The target was a ferritin-like domain-containing protein from Nocardioidaceae.

Target sequence: MTPLQALQRTLAGEHAAVYVYGVLGGRVSLSREPELAGLLSTAYVVHRGRRDQLTAMVRAKGGDPVAAEVSYELPNAATTQAQLRSAALVTERRCSATYADMAGSTSRADRRWAVDALTDTAVRELGFGGRPDAYPGVAEL

Starting nanobody, numbered sequentially along the chain rather than by an antibody scheme: QVQLVESGGGLVQAEGSLRLSCLVSGDISILQNVGWYRQAPGKQREFVARILGASKLYYADSVRGRFTISKDNSKKTLYLQMGSLQPEDTAVYYCRLEFFGDYWGQGTQVTVSS

Binding was never measured, and every structure and outcome described here is a computational prediction.

## Design 1: S29A/G53L

The double mutation S29A/G53L was predicted to weaken binding greatly. In the starting design, Ser29 of CDR1 grazed the target's Pro34, and Gly53 of CDR2 grazed its Thr42. The mutant could not be placed on the target with confidence. Leucine may have needed more room than the glycine site offered, but the two mutations could not be judged separately. The starting design remained the parent.

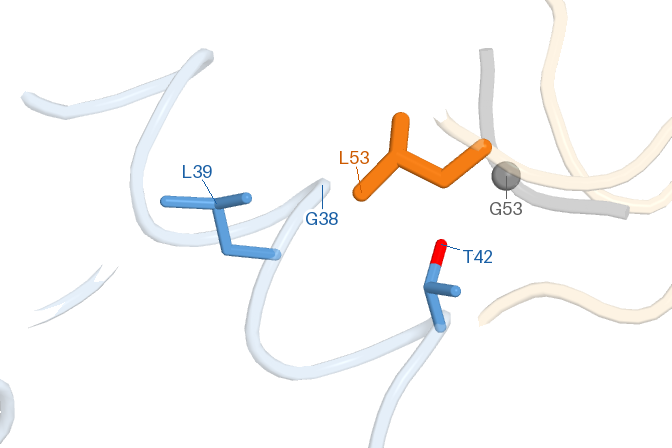
G53L, laid onto the parent's pose near target Gly38, Leu39 and Thr42, with the old side chain in gray, the new one in orange and target residues in blue. These views use one predicted model apiece and draw its polar contacts as dashes; some don't hold up in repeat predictions, and the text doesn't count them.

## Design 2: E98V

With E98V, in CDR3, predicted affinity was far lower. Glu98 had rested against target Val45 and hydrogen-bonded through its backbone to target Ser41. Valine might seem a natural partner for Val45, yet no reliable binding mode emerged. The loss of negative charge near target Arg48 was one possible cause, and the mutation was discarded.

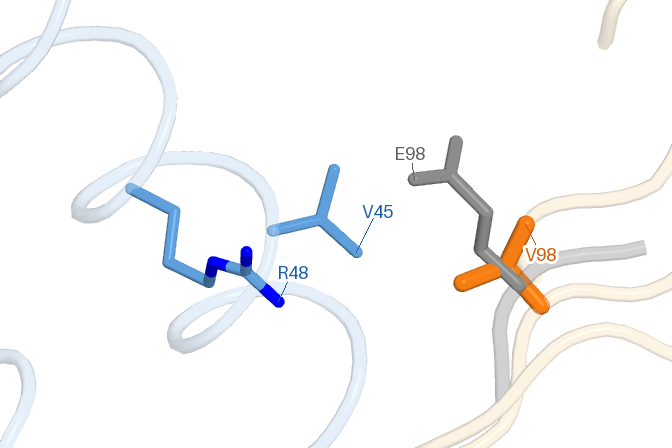
E98V, shown with target Val45 and Arg48.

## Design 3: G53W

G53W gave a large predicted loss. Replacing the glycine beside target Thr42 with tryptophan was enough by itself to leave the complex without a dependable pose. The position may have required either glycine's small size or the backbone angles that it alone adopts easily. The parent was unchanged.

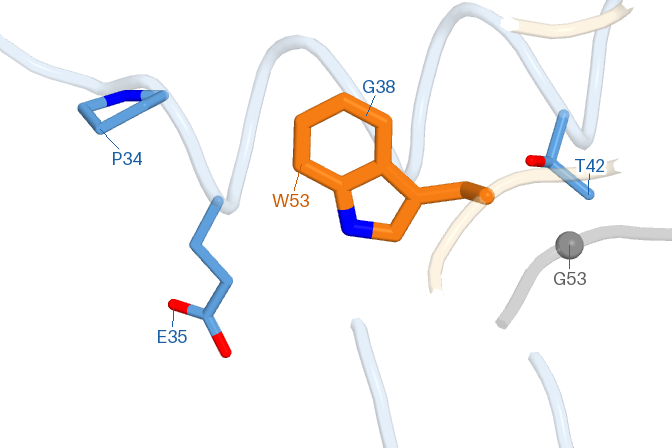
G53W, shown with target Pro34, Glu35, Gly38 and Thr42.

## Design 4: E98D

E98D was predicted to strengthen binding. Like glutamate, Asp98 contacted target Val45 and made a backbone hydrogen bond to target Ser41, but it also formed a salt bridge with target Arg48. Shortening the side chain by a methylene group apparently brought the carboxylate into better register with the arginine. This design became the parent.

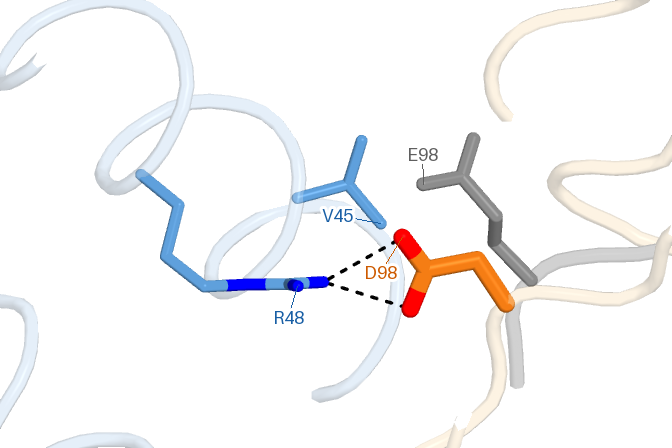
E98D, shown with target Val45 and Arg48.

## Design 5: F100Y

The F100Y mutant, altered in CDR3, was expected to be a much weaker binder. Phe100 had nestled among the target's helical residues Gly25, Leu40, Ser41 and Tyr44. Tyr100 still touched Gly25 and Ser41, but exchanged Leu40 and Tyr44 for the target's Val28, Leu30 and Ala37, hydrogen-bonding to the backbone of Ala37. The added hydroxyl seemed to displace the ring from a largely nonpolar site, at a cost the new bond did not repay. Phe100 was retained.

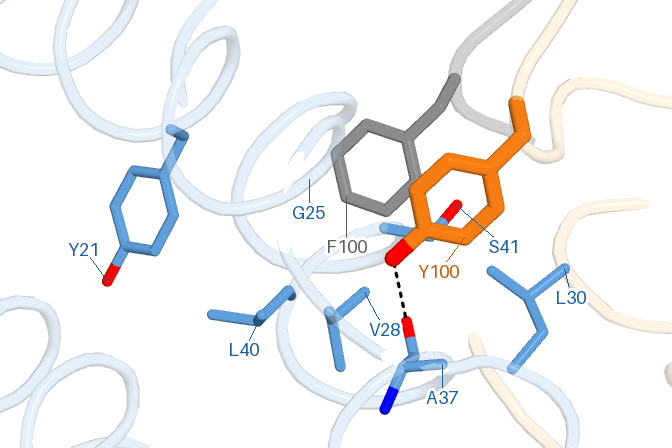
F100Y, shown with target Tyr21, Gly25, Val28, Leu30, Ala37, Leu40 and Ser41.

## Design 6: D27E

Predicted affinity was higher with D27E, in CDR1. Aspartate and glutamate carry the same charge, and each made only glancing contact with target Leu30, so the contacts did not explain the gain. The new parent carried D27E together with E98D.

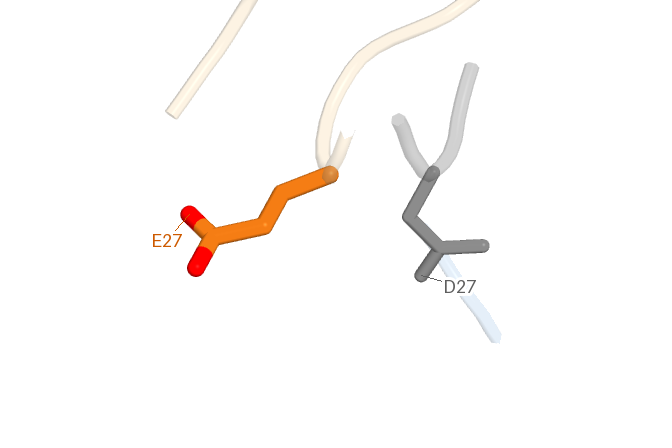
D27E, with no target residue close enough to be drawn.

## Design 7: D98N

D98N was predicted to weaken binding sharply. Asn98 preserved the backbone hydrogen bond to target Ser41 and the contact with target Val45, but the salt bridge to target Arg48 disappeared. The binder's Leu52 also lost its contact with target Thr42. Because asparagine closely matches aspartate in shape, the result pointed to charge as the important property, in agreement with the earlier valine mutant. Asp98 was kept.

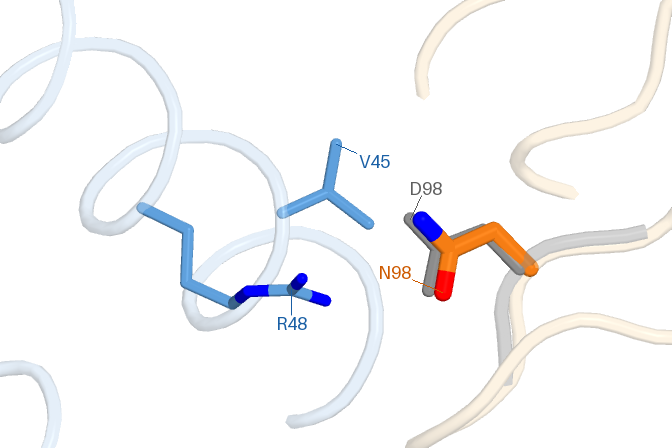
D98N, shown with target Val45 and Arg48.

## Design 8: F99Y/F100S

For F99Y/F100S, predicted affinity was much lower. In the parent, Phe99 lay against target Ala37 and Ser41, while Phe100 filled the neighbouring site bounded by target Gly25, Leu40, Ser41 and Tyr44. The mutant had no well-defined position on the target. A small polar serine could hardly replace the nonpolar surface of Phe100, which made it the likelier cause, although this pair did not isolate it. Neither mutation was adopted.

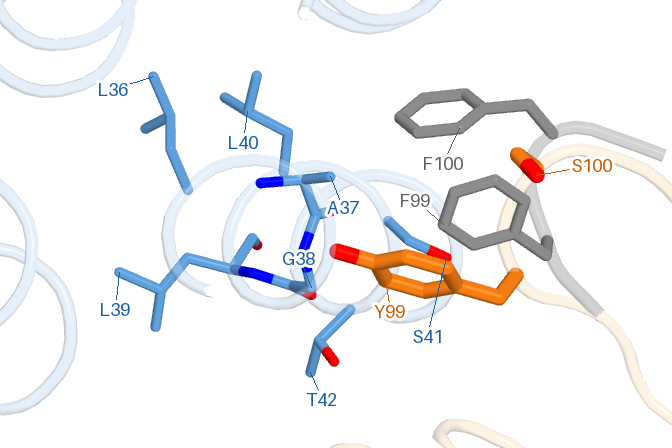
F99Y/F100S, laid onto the parent's pose beside target residues Leu36 through Thr42.

## Design 9: L52F

L52F, in CDR2, led to a predicted loss. Leu52 had fitted against the target's Thr42, Val45 and Val46, whereas Phe52 reached only Thr42 and Val46. Elsewhere, the binder's Asn33 lost its hydrogen bond to target Ser41, while its Glu27 and Ile30 gained contacts with target Leu30 and Pro34, respectively. The flat, larger ring probably suited this patch less well than a branched aliphatic chain and shifted the binder a little. The parent was retained.

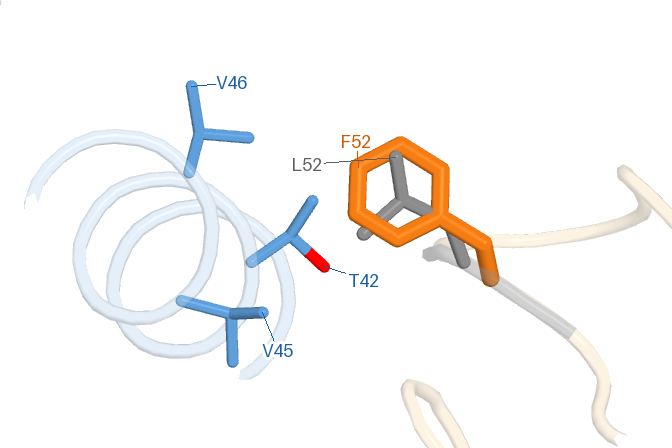
L52F, shown with target Thr42, Val45 and Val46.

## Design 10: F99K

F99K produced a large predicted loss. Where the phenyl ring had lain against target Ala37 and Ser41, Lys99 only skimmed the target's Leu30 and Ser41. The binder also lost the Gln32 hydrogen bond and Asn33 packing at target Thr42, along with the Asp98 backbone bond to Ser41, and its Arg96 came close to the similarly charged target Arg48. A flexible, charged chain was presumably a poor substitute for a ring that helped to seat both loops. The mutation was not carried forward.

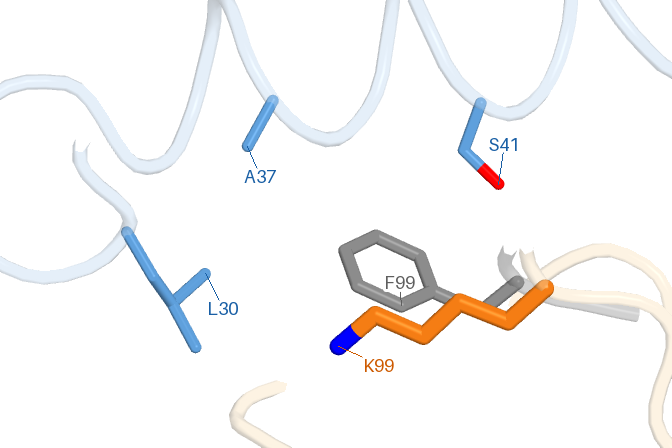
F99K, shown with target Leu30, Ala37 and Ser41.

## Design 11: Q32T

Predicted affinity was essentially unchanged by Q32T, in CDR1. Gln32 had contacted target Gly38 and hydrogen-bonded to target Thr42, while the shorter Thr32 merely brushed these residues and target Ser41. The binder's Asn33 also lost its interactions with Thr42, and its Leu52 no longer reached target Val46. These losses had no evident cost, which suggested that the glutamine's hydrogen bond was dispensable. With no gain, the parent stayed as it was.

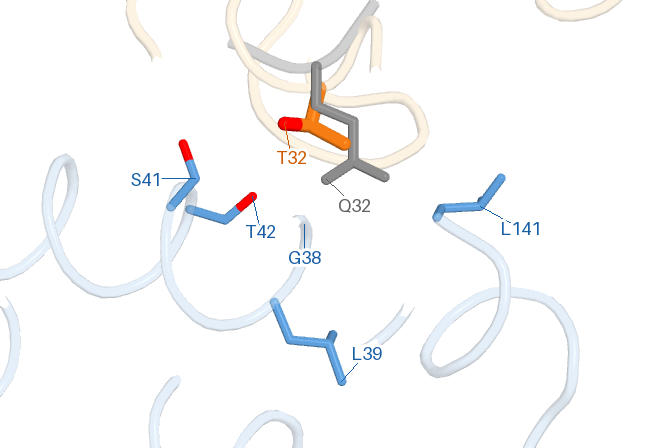
Q32T, shown with target Gly38, Leu39, Ser41, Thr42 and Leu141.

## Design 12: I30D

With I30D, in CDR1, the nanobody was expected to be a far weaker binder. Its Ile30 had made a hydrophobic contact with Leu30 in a loop of the target, whereas Asp30 found no consistent partner. A carboxylate is poorly suited to lying against leucine, and the result suggested that this nonpolar contact mattered. Ile30 was retained.

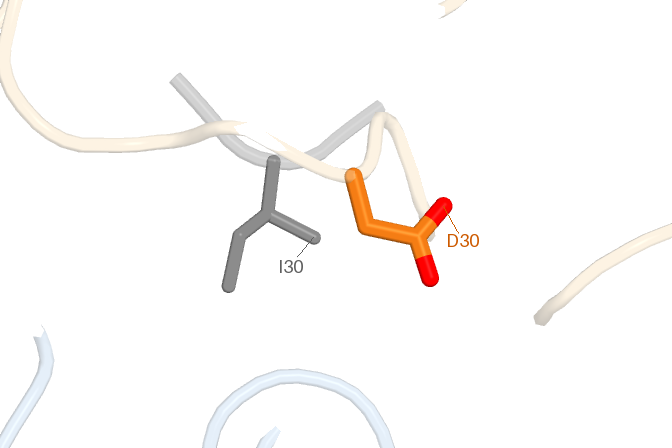
I30D, with the old binder laid onto the new pose and no target residue close enough to be drawn.

## Design 13: L52F/F100M

The combination L52F/F100M was predicted to weaken binding severely. It altered both the leucine facing target Thr42, Val45 and Val46 and the ring facing target Gly25, Leu40, Ser41 and Tyr44, and no trustworthy pose resulted. L52F alone had been less damaging, so F100M probably added to the loss. Methionine is hydrophobic but lacks the rigid, flat face of phenylalanine. Both mutations were discarded.

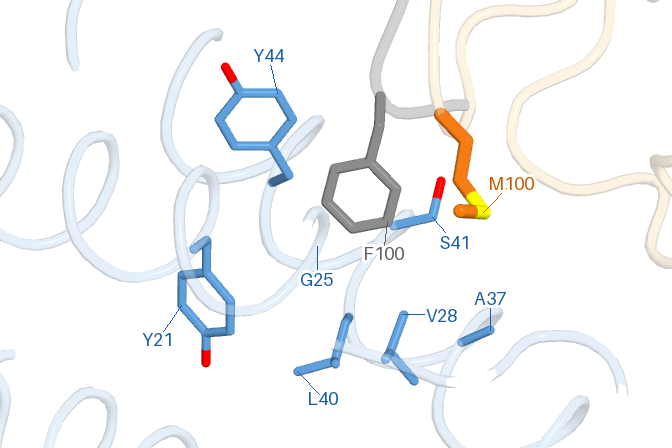
F100M, laid onto the parent's pose among target Tyr21, Gly25, Val28, Ala37, Leu40, Ser41 and Tyr44.

## Design 14: L52S

Predicted affinity was far lower with L52S. Leucine had covered target Thr42, Val45 and Val46, and without it the binder's placement became uncertain. Serine was presumably too small and polar for this patch. Taken with the phenylalanine result, this suggested a need for a nonpolar side chain of intermediate size, and Leu52 stayed in the parent.

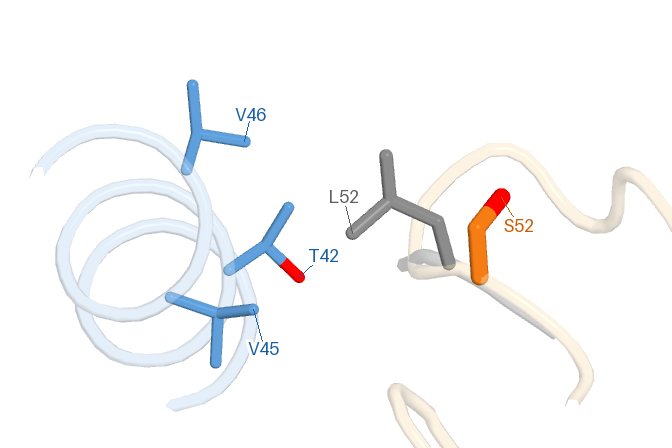
L52S, shown with target Thr42, Val45 and Val46.

## Design 15: Q32I/F99Y

Q32I/F99Y gave a predicted gain. Ile32 gave up the glutamine's hydrogen bond to target Thr42 and only lightly touched that residue and target Gly38. Tyr99 maintained the ring's contacts with target Ala37 and Ser41 and also reached target Leu30, which Phe99 had touched in the starting design but not in the parent. This broader packing was a plausible source of the gain, although neither mutation was tested alone. Both entered the new parent, joining D27E and E98D.

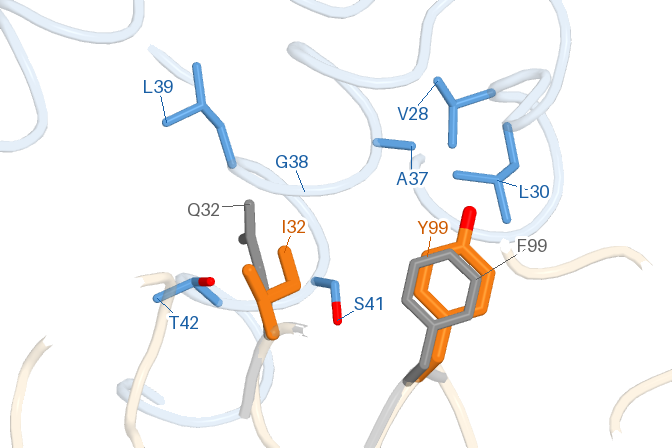
Q32I/F99Y, shown with target Val28, Leu30, Ala37, Gly38, Leu39, Ser41 and Thr42.

## Design 16: I32N/Y99V

The I32N/Y99V mutant was expected to be a much weaker binder. Asn32 replaced isoleucine's light contacts with a hydrogen bond to the backbone of target Gly38. Val99, however, lost the tyrosine's contacts with target Leu30 and Ala37 and scarcely reached target Ser41. The binder's Ile28 and Leu52 parted from target Leu30 and Val46, respectively, and Asp98 lost its backbone bond to Ser41. The resemblance to F99K suggested that removing the ring was responsible, though a contribution from Asn32 could not be excluded. The parent was kept.

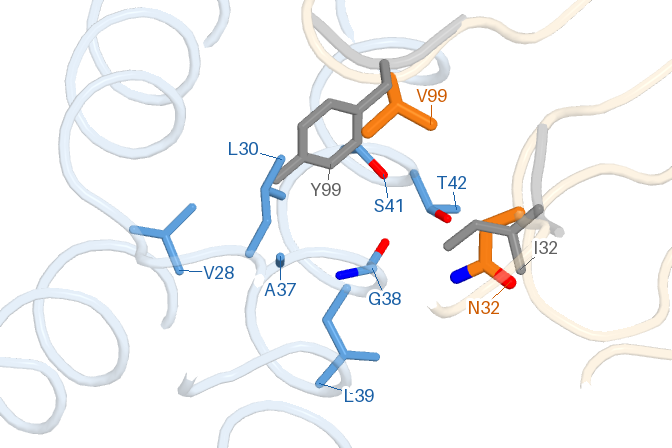
I32N/Y99V, shown with target Val28, Leu30, Ala37, Gly38, Leu39, Ser41 and Thr42.

## Design 17: G53P

G53P resulted in a large predicted loss. Gly53 had only marginal contact with target Thr42, yet the proline mutant could not be positioned reliably. Proline adds bulk and restricts the backbone, so, as with tryptophan and leucine, either crowding or a distorted CDR2 could have been at fault. Gly53 was retained.

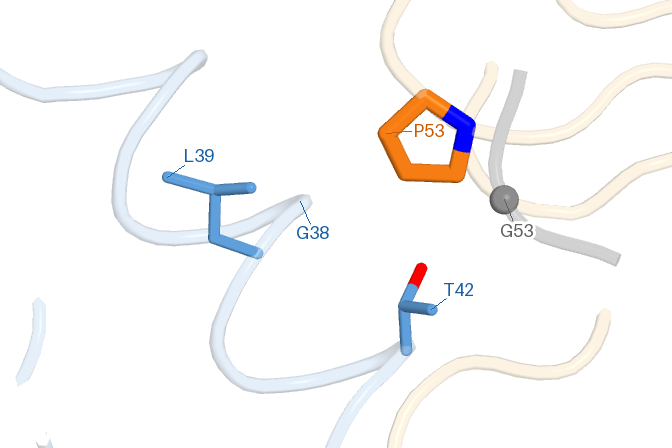
G53P, shown with target Gly38, Leu39 and Thr42.

## The final design

Design 15 was the best overall. It carried D27E/Q32I/E98D/F99Y, had a confidently modelled interface, and was expected to be a far stronger binder than the starting nanobody.

Final sequence: QVQLVESGGGLVQAEGSLRLSCLVSGEISILINVGWYRQAPGKQREFVARILGASKLYYADSVRGRFTISKDNSKKTLYLQMGSLQPEDTAVYYCRLDYFGDYWGQGTQVTVSS

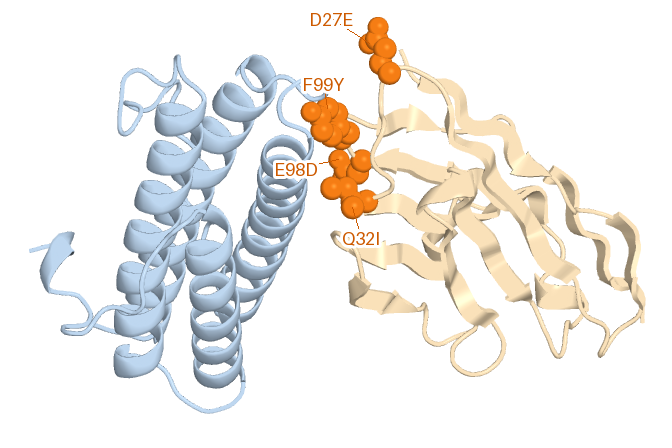
The final complex, with the target in pale blue, the binder in pale orange and the side chains that differ from the start as orange spheres.

## What the target favored

The predictions favored a binder that covered the target's helical surface from Ala37 to Arg48 and the nearby loop residue Leu30. In CDR3, they called for an acid at position 98, preferably aspartate, to pair with target Arg48; an aromatic ring at 99 over target Leu30, Ala37 and Ser41; and phenylalanine at 100 among target Gly25, Leu40, Ser41 and Tyr44. In CDR2, they favored leucine at 52 against target Thr42, Val45 and Val46, followed by glycine at 53.

In CDR1, the binder's Ile28 and Ile30 supplied nonpolar contacts to target Leu30, and Asn33 hydrogen-bonded to target Ser41 and Thr42, although of these only Ile30 was varied. Position 32 appeared more tolerant, and glutamate was preferred at 27 for no evident structural reason. The binder's Arg96 remained near target Arg48, a possible repulsion that went untested.

The changes to avoid, according to the predictions, were neutralizing position 98, removing the ring at 99, replacing Phe100 or Gly53, making position 52 aromatic or small and polar, and placing an acid at binder position 30. New hydrogen bonds did not rescue the designs in which nonpolar packing had been disturbed.